How a nanobody sits on an acyl carrier protein, one substitution at a time

The target is an acyl carrier protein from Sporadotrichida, possibly one domain of a longer chain; proteins of this family carry growing acyl chains during fatty acid synthesis. The binder is a nanobody, which meets its target mostly through three loops, CDR1, CDR2 and CDR3. Every structure and every effect on binding described here is a model's prediction, presumably a reasonable guess, and none has been measured. Residues are numbered straight along each chain as shown.

Target sequence: MVRHDGEYYADPMNVSERFIRLVALHDNVKDPSAVTLKSSFDQLHLNSLDISEILLAAEREFDLEISDDDCESFHSVNDVVEFLVRNFHTK

Starting binder: QVQLVESGGGLVQAGDSLRLACAASGITSDLNAMGWFRQAPGKEREYIARIFWSLGSTYYADSVKGRYTISRDNAKNTAYLQMNSLKPEDTANYYCAAEVLGYSESPDDGFDYWGQGTQVTVSS

Predicted structure:
């Protein structure tokens, strides 16, 4: 069931915009305007520490926990957005 | 499909302002973002600005930051680019682009649909 009225986190376009903002604001992202759903973290030149910082920000933004196994599965911006959309429906 | 139509281009003097519009039509229910690019003769296409459709976040290339403003009217499915303090080096064909969520065949800079362009010429 899609809970989009009071459950803004389940709206894929809302989640996408919010997460891309977190990536674009990160200190080591050189060109915030280049971040898209298709961007890989490698293409953005982000190392594992950068990615961990971004994912910690996402945990706070979306009020959830991201397991170490899930963190290791993320290679692109879209990978994280799909995870966030799936997991915020259940909250 | 989404169709994009740009308007508002023209010939202006250095220092002038100009406002471009891009109207989206067709199936727009998954419209995630709209952006503007430009291409001068003999140069590669340059990203200049993007606005997200849900919350309205905006992003700008450094080359236009502070001079250009992107905005949107969700009711009209239209994005606007206000260009101020124009310089001769801003002369280019300006293209509107749209990103739709869930479309997997997006070969160009993350955008799925493109307009035909509108020419902006800034004389010195």
């Amino acid at each position: 069931m899609v809970r989009h009225d009071g459950e803004y986190y389940a709206d894929p376009m809302n989640v996408s915009e919010r997460f891309i903002r977190l990536v674009a604001l990160h200190d080591n992202v050189k060109d915030p305007s280049a971040v898209t759903l298709k961007s890989s973290f490698d293409q953005l030149h982000l190392n594992s520490l950068d990615i961990s910082e971004i994912l910690l920000a996402a945990e706070r933004e979306f009020d959830l926990e991201i397991s170490d196994d899930d963190c290791e599965s993320f290679h692109s911006v879209n990978d994280v957005v799909e995870f966030l959309v799936r997991n915020f429906h259940t909250k | 499909q989404v169709q994009l139509v740009e308007s508002g281009g023209g010939l202006v003097q250095a220092g002038d302002s100009l406002r471009l519009a891009c109207a989206a039509s067709g199936i727009t229910s998954d419209l995630n973002a709209m952006g503007w690019f430009r291409q001068a003769p003999g140069k590669e296409r340059e990203y200049i600005a993007r606005i997200f459709w849900s919350l309205g976040s905006t992003y700008y290339a450094d080359s236009v930051k502070g001079r250009y403003t992107i905005s949107r009217d969700n009711a009209k499915n239209t994005a606007y680019l206000q260009m101020n303090s124009l310089k001769p080096e801003d002369t280019a064909n300006y293209y509107c682009a749209a990103e739709v969520l869930g479309y997997s065949e997006s070969p160009d800079d993350g955008f799925d649909y493109w307009g035909q362009g509108t020419q902006v010429t800034v004389s010195s």

How does the starting design sit? In the model, CDR2 does most of the work. Its Phe52 rests on the target's Glu17 and Ile20, Leu55 lies against Glu17 and Arg18, and the backbone from Ser54 to Ser57 hydrogen-bonds to Glu17. The side chain of Ser57 also bonds to Glu17 and Arg21. Nearby, the binder's Arg50 bonds to the backbone of target Ser33 and Val35, while Tyr59 covers Ala24 and Ser33, with framework Tyr47 also on Ser33. From CDR3, Leu101 touches Pro12 and Met13, and Ser106 meets Lys38.

Q: Leu55 is a nonpolar residue in CDR2. What happens if it becomes acidic, as L55E?

A: A large predicted loss, so the starting design remains the best design so far. Leu55 packed on the target's Glu17 and Arg18, with a backbone hydrogen bond to Glu17; with Glu55 the model finds no placement it trusts. A likely reason is that a negative charge replaces a nonpolar side chain right beside the negative Glu17.

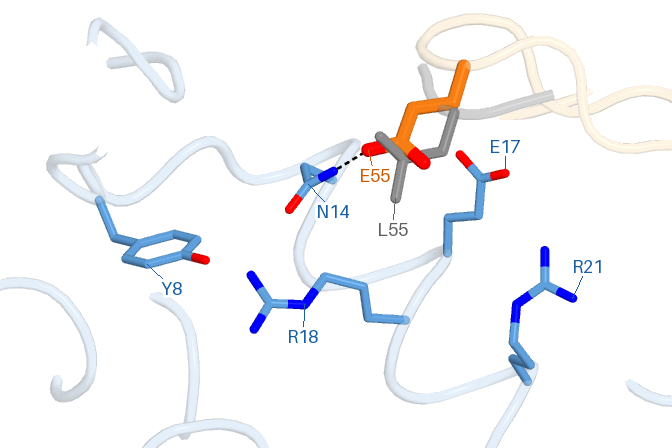
Close-up of L55E, with the old side chain in gray, the new one in orange and target residues including Glu17 and Arg18 in blue. The close-ups each come from a single predicted structure, whose polar contacts are dashed; some don't hold up in repeat predictions, and the text doesn't count them.

Q: What if three CDR2 positions change together, as R50L/S57R/Y59R?

A: This variant is predicted to bind far more weakly, and it is set aside. Arg50 held the backbone of target Ser33 and Val35, Ser57 bonded to Glu17 and Arg21, and Tyr59 covered Ala24 and Ser33. None of the replacements gets a reliable position. Arg57 would put a positive charge near the target's positive Arg21, which may hurt, but the round cannot divide the blame among the three.

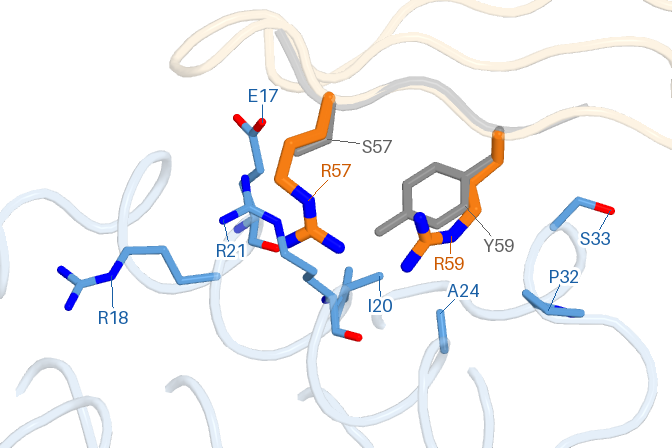
Close-up of S57R and Y59R, laid onto the earlier design's pose, with target residues including Glu17, Arg21, Ala24 and Ser33.

Q: Ser104 lies in CDR3. Does trimming its side chain away, as S104G, matter?

A: Hardly: computed binding stays about level, and the best design so far is unchanged. Ser104 only grazed the target's Lys38, and Gly104 has no lasting contact at all. Little was there to lose.

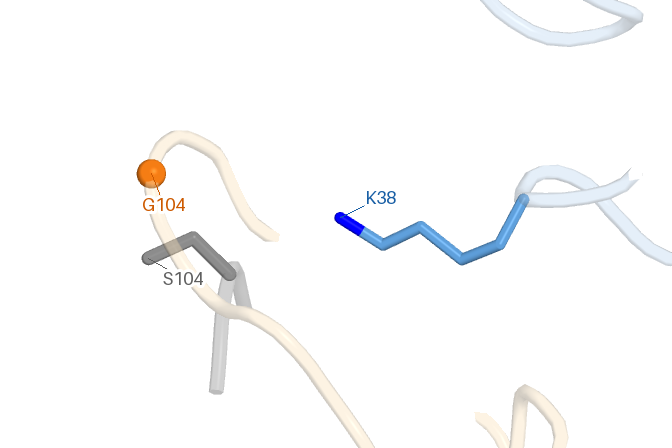
Close-up of S104G, with the target's Lys38.

Q: Further along CDR3, what does swapping an acidic residue for a nonpolar one do, as D109L?

A: No real change is predicted, and the substitution is not carried forward. Asp109 was only just within reach of the target's Thr36, and Leu109 makes no steady contact. Around it, Lys38 trades partners: it loses Ser106 but gains the side chain of Pro107 and a hydrogen bond from the backbone of Val100. These shifts may roughly cancel.

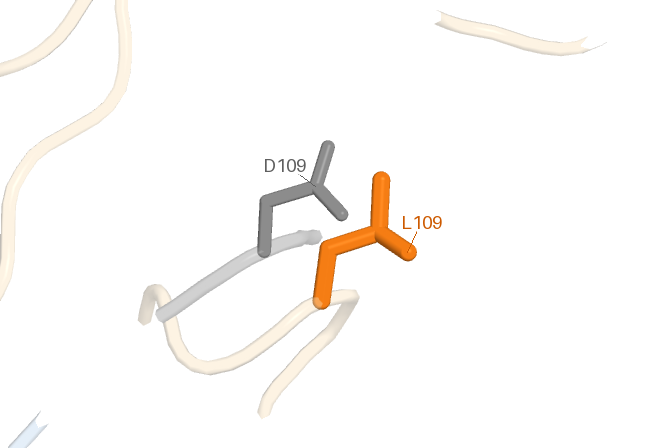
Close-up of D109L, where no target residue is close enough to be drawn.

Q: Now one substitution in CDR1 joins two in CDR3, as D30I/S104L/E105Q. Does the trio help?

A: Computed binding goes down, plainly though not drastically, so the starting design still leads. Asp30 had a marginal contact with the target's Met13, Ser104 a marginal one with Lys38, and Glu105 none that lasted. The new side chains cannot be placed with confidence. The lost contacts are too slight to explain the drop, and no single substitution can be blamed.

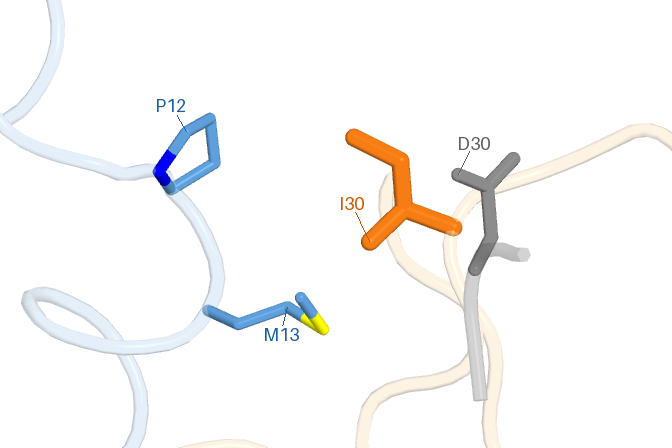
Close-up of D30I, with the target's Pro12 and Met13.

Q: What about S29V/F52H/E105Y, which touches all three loops?

A: A large predicted loss; nothing is kept. Ser29 was at the fringe, near Met13, and Glu105 had no steady contact, but Phe52 packed on the target's Glu17 and Ile20. The model gives no dependable position for any of the replacements. Histidine is more polar than phenylalanine and probably suits Ile20 less well, though the other two substitutions may contribute.

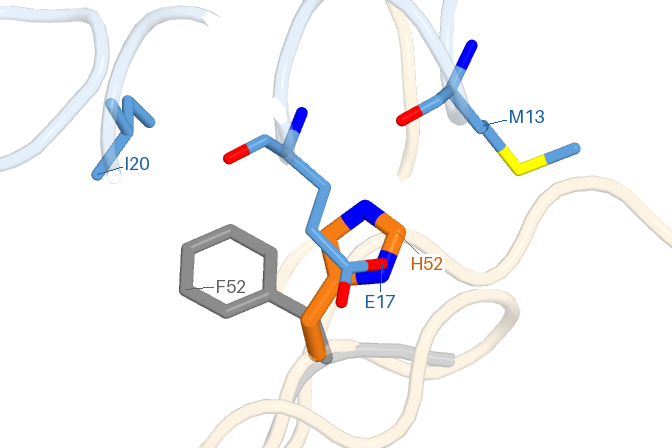
Close-up of F52H, laid onto the earlier design's pose, with the target's Met13, Glu17 and Ile20.

Q: Position 30 in CDR1 returns, this time alone. What does D30N do, removing a charge while keeping nearly the same size?

A: It is predicted to bind more tightly, and it becomes the best design so far. Yet Asn30 grazes the target's Met13 just as Asp30 did, and Ser106 even loses its contact with Lys38. The listed contacts do not explain the gain.

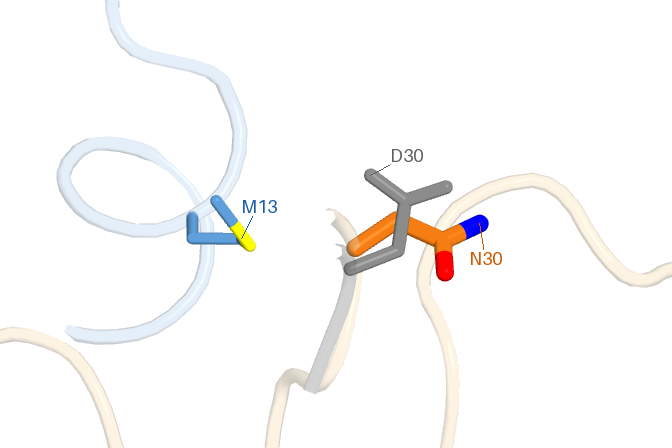
Close-up of D30N, with the target's Met13.

Q: With Asn30 in place, what follows from N32L/S57D/Y103S, one substitution in each loop?

A: Another predicted gain, and all three are carried forward. In CDR1, Asn32 gives up a hydrogen bond to the target's Ser16, while Leu32 packs on Met13, Ser16 and Leu37. In CDR2, Asp57 keeps the backbone bond to Glu17 and forms a salt bridge with Arg21, despite sitting near the like-charged Glu17. In CDR3, residue 103 stays at the edge of Lys38, and the side chain of Glu99 now bonds to the backbone of Leu37. Nonpolar packing and the new charge pair are plausible sources of the gain, but their shares are unknown.

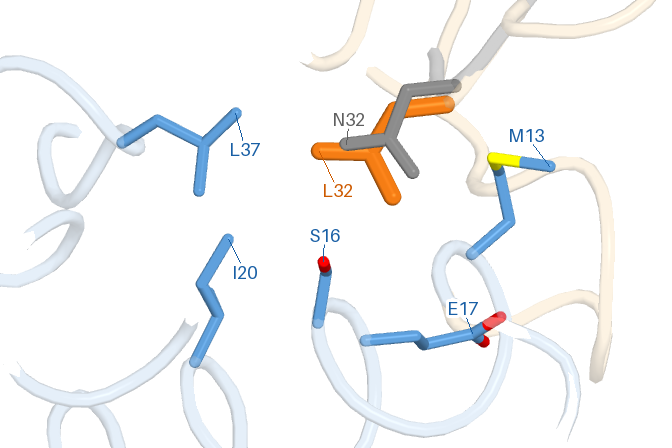
Close-up of N32L, with target residues including Met13, Ser16 and Leu37.

Q: Glu99 in CDR3 now lies against the target's Thr36. Could a large aromatic ring serve there, as E99W?

A: The prediction says no, by a wide margin, and the best design so far stands. Glu99 packed on Thr36 and its side chain bonded to the backbone of Leu37. Trp99 has no trustworthy placement. Its bulk, and the loss of the acidic group, probably suit this spot poorly.

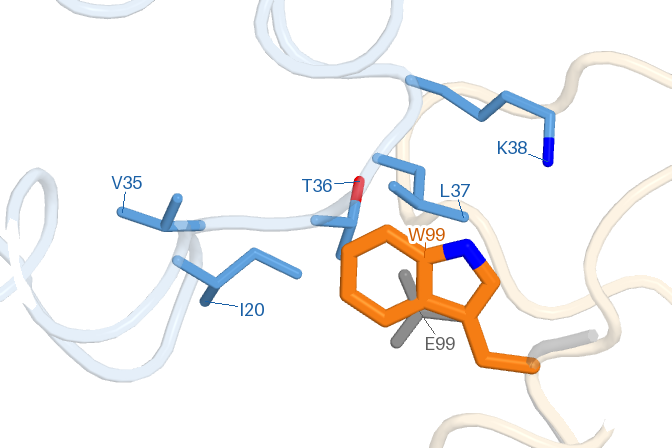
Close-up of E99W, laid onto the earlier design's pose, with target residues including Thr36 and Leu37.

Q: Leu101, also in CDR3, touches the target's Pro12, Met13 and Leu37. What does L101Y do?

A: Computed binding goes up, and Tyr101 joins the best design so far. The contacts move: the new ring packs on Pro12 and Val81, leaving Met13 and Leu37. Elsewhere, the side chain of Tyr47 gains a hydrogen bond to the backbone of Ser33. The larger aromatic surface may be what helps, since this is the only substitution in the round.

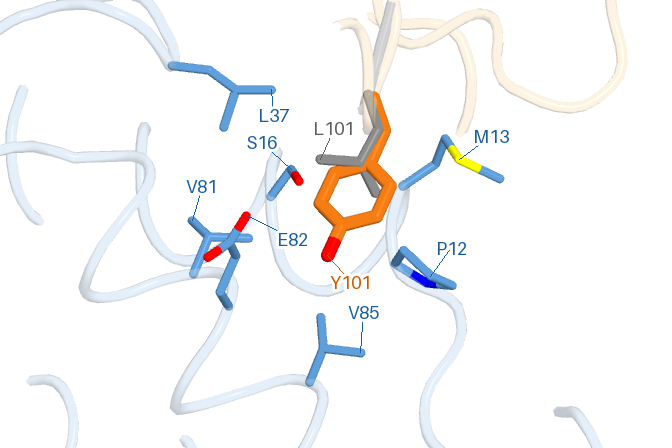
Close-up of L101Y, with target residues including Pro12, Met13, Leu37 and Val81.

Q: What if two recently changed positions change again, alongside Ser54, as L32D/S54L/D57Y?

A: This is predicted to bind far more weakly and is dropped. Leu32 packed on Met13, Ser16 and Leu37; Ser54 touched Met13 and Asn14 and held Glu17 through its backbone; Asp57 paired with Arg21. No replacement is placed with confidence. Tyr57 cannot supply the negative charge that paired with Arg21, a likely cost, but the three effects cannot be separated.

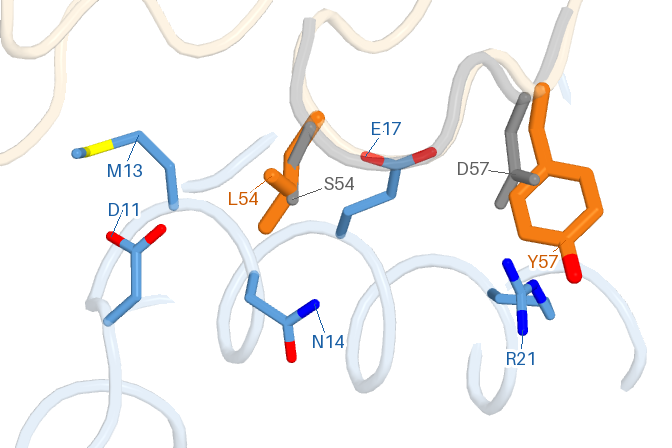
Close-up of S54L and D57Y, laid onto the earlier design's pose, with target residues including Met13, Asn14, Glu17 and Arg21.

Q: Ser103 in CDR3 now hydrogen-bonds to the target's Lys38 through its backbone. Does S103G disturb that?

A: The bond goes, leaving only a faint contact with Lys38, yet the predicted binding is about equal. The best design so far keeps Ser103. This bond apparently carries little weight.

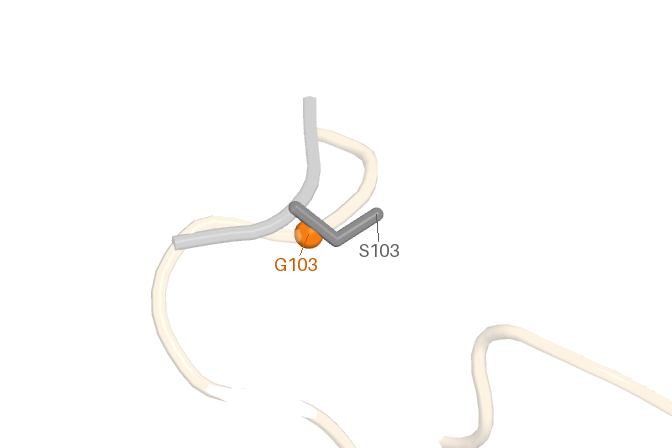
Close-up of S103G, where no target residue is close enough to be drawn.

Q: Tyr101 rests on Pro12 and Val81. Would a long, positively charged side chain do as well, as Y101K?

A: A heavy predicted loss, and tyrosine stays. The model cannot settle where Lys101 goes. A charged amine in place of an aromatic ring is probably a poor match for the nonpolar Pro12 and Val81.

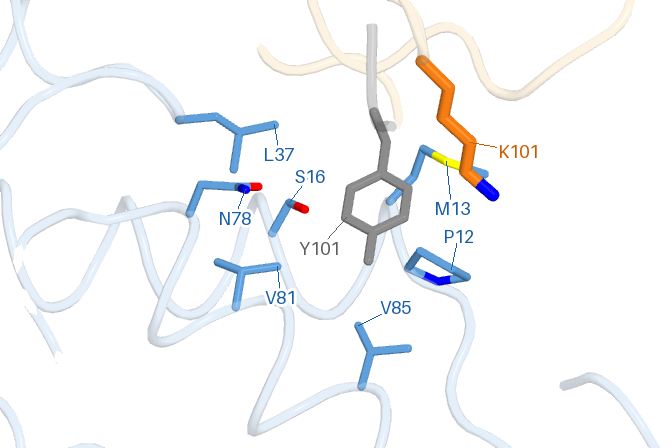
Close-up of Y101K, laid onto the earlier design's pose, with target residues including Pro12 and Val81.

Q: What comes of S29V/L32Y/R50W, two substitutions in CDR1 and one in CDR2?

A: Computed binding falls sharply, and none is kept. Ser29 had only a light contact with Met13. Leu32 packed on Met13, Ser16 and Leu37, and the side chain of Arg50 bonded to the backbone of Ser33 and Val35. The new residues have no reliable pose. Bulkier rings at 32 and 50 may fit badly, but the round does not show which substitution matters most.

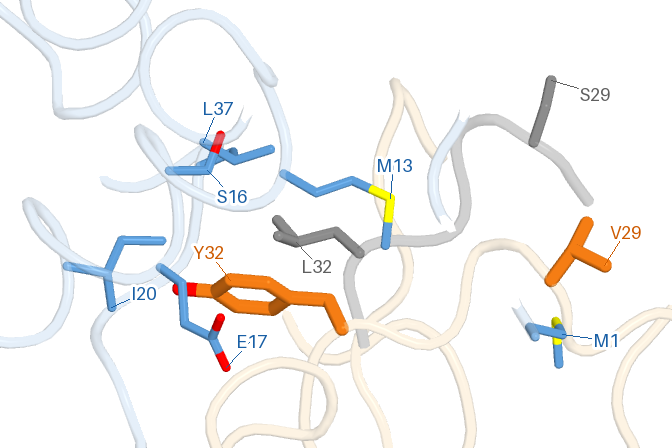
Close-up of S29V and L32Y, with target residues including Met13, Ser16 and Leu37.

Q: Trp53 is a big aromatic residue in CDR2. Is its size needed, or will W53Y do?

A: It makes next to no predicted difference, and Trp53 stays. Both side chains only skim the target's Glu17, so the exchange has little to act on.

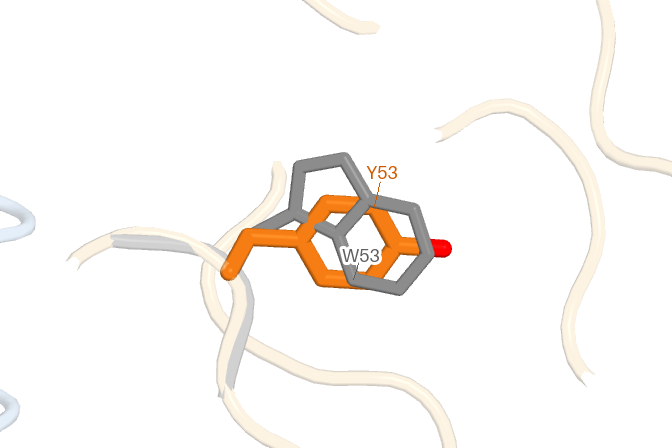
Close-up of W53Y, where no target residue is close enough to be drawn.

Q: Ser29 in CDR1 stands near Met13. What does a negative charge do there, as S29D?

A: Predicted binding holds steady, and the substitution is not adopted. Asp29 has the same faint contact with Met13 as Ser29, which fits a position at the rim.

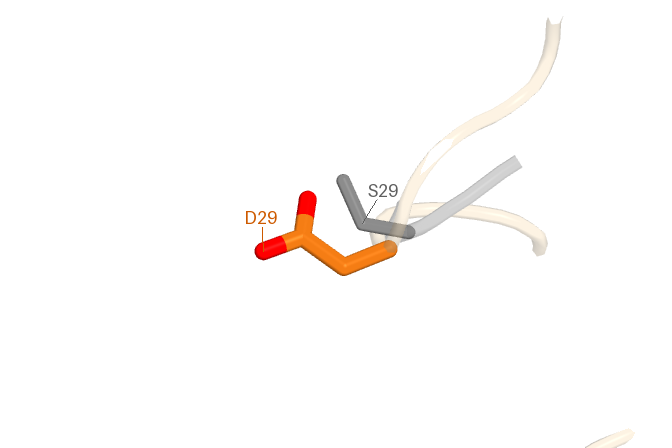
Close-up of S29D, where no target residue is close enough to be drawn.

Q: And G56P/Y59L/E99R, two substitutions in CDR2 and one in CDR3?

A: A large predicted loss, so the best design so far is untouched. Gly56 held Glu17 through its backbone, Tyr59 covered Ala24 and Ser33, and Glu99 packed on Thr36 and bonded to the backbone of Leu37. All three replacements lack a confident position. Proline's stiff backbone may disturb the bond to Glu17, but the loss belongs to the set.

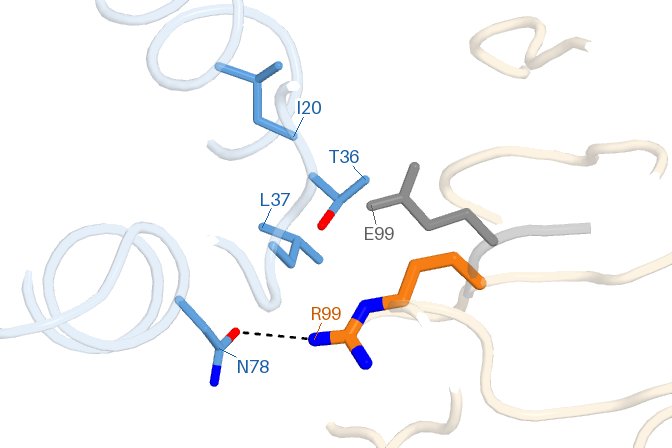
Close-up of E99R, with target residues including Thr36 and Leu37.

Q: Leu55 comes up again, now with a positive charge and two CDR3 partners, as L55R/S103W/D109H. Does the binder stay put?

A: No: it shifts to a different pose, with a large predicted loss, and is rejected. Arg55 leaves Glu17 and Arg18 to form a salt bridge with Asp70, a hydrogen bond to Ser73 and contacts with Phe74, Asp79 and Glu82. Trp103 packs on Asp11, Met13 and Asn14, and His109 lies near His89. Arginine's attraction to acidic residues may favor the move, though the three substitutions are not separated.

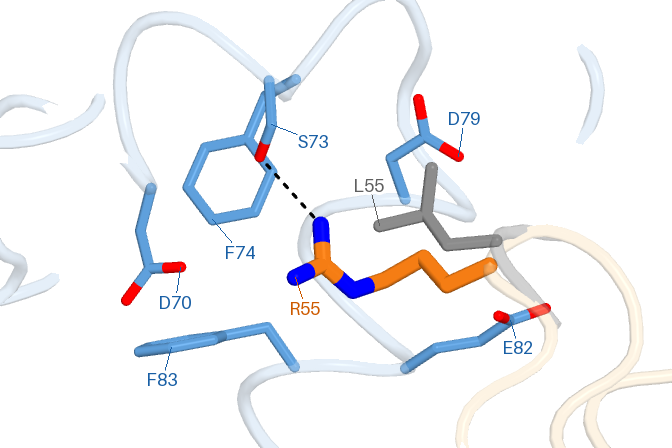
Close-up of L55R, with the old binder laid onto the new pose and target residues including Asp70, Ser73, Asp79 and Glu82.

Q: If tyrosine can stand in for Trp53, can a small polar residue, as W53N?

A: Apparently so: the computed binding is about the same, and Trp53 is retained. Asn53, like tryptophan, only brushes Glu17, so neither size nor aromaticity seems important here.

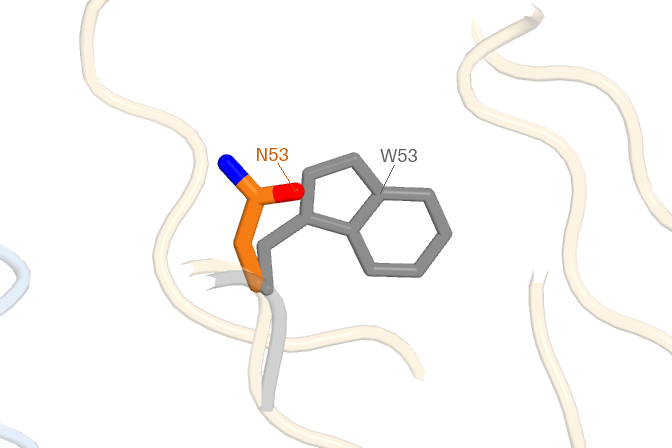
Close-up of W53N, where no target residue is close enough to be drawn.

The overall best is therefore the design that took up L101Y, on top of D30N and N32L/S57D/Y103S. It is predicted to bind far more tightly than the starting design, and the model is confident of its interface.

Final binder: QVQLVESGGGLVQAGDSLRLACAASGITSNLLAMGWFRQAPGKEREYIARIFWSLGDTYYADSVKGRYTISRDNAKNTAYLQMNSLKPEDTANYYCAAEVYGSSESPDDGFDYWGQGTQVTVSS

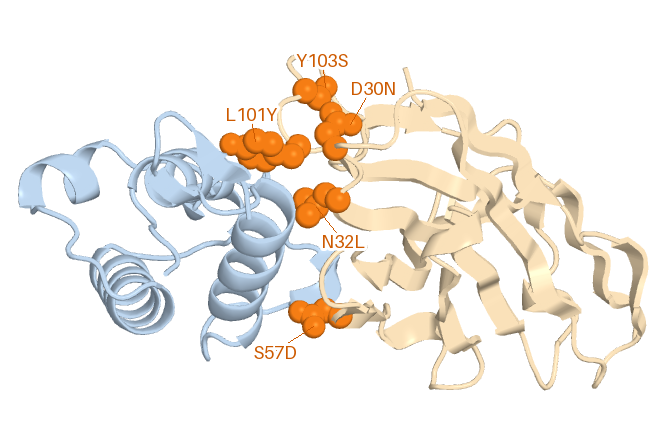
The whole final complex, with the target in pale blue, the binder in pale orange and the side chains that differ from the start as orange spheres.

What does this target want from a binder? The predictions favor a CDR2 that stays close to Glu17. Leu55 should remain nonpolar: glutamate alone is costly, and arginine appears in a losing set that changes pose. Phe52 on Ile20, Gly56 beside Glu17, and Arg50 and Tyr59 around Ser33 are best left alone, though their replacements were tried only in groups. At 57, aspartate can pair with Arg21; arginine and tyrosine both appear in losing sets.

CDR3 needs an aromatic residue at 101, against Pro12 and Val81. Tyrosine improves on leucine there, and lysine is strongly disfavored. Position 99 favors glutamate, which reaches the backbone of Leu37; tryptophan alone loses heavily, and arginine belongs to a losing set.

In CDR1, leucine at 32 suits the nonpolar side chains of Met13 and Leu37, with the caution that it arrived with two partners. Asparagine at 30 helps by itself, for reasons the contacts do not reveal.

The rim is more forgiving. Single substitutions at 29, 53, 103, 104 and 109 change little, so contacts with Lys38 seem a weak place to seek gains. What to avoid is charge or awkward bulk where the binder already fits closely, and several simultaneous changes among the residues that hold Glu17, Ser33 and Leu37.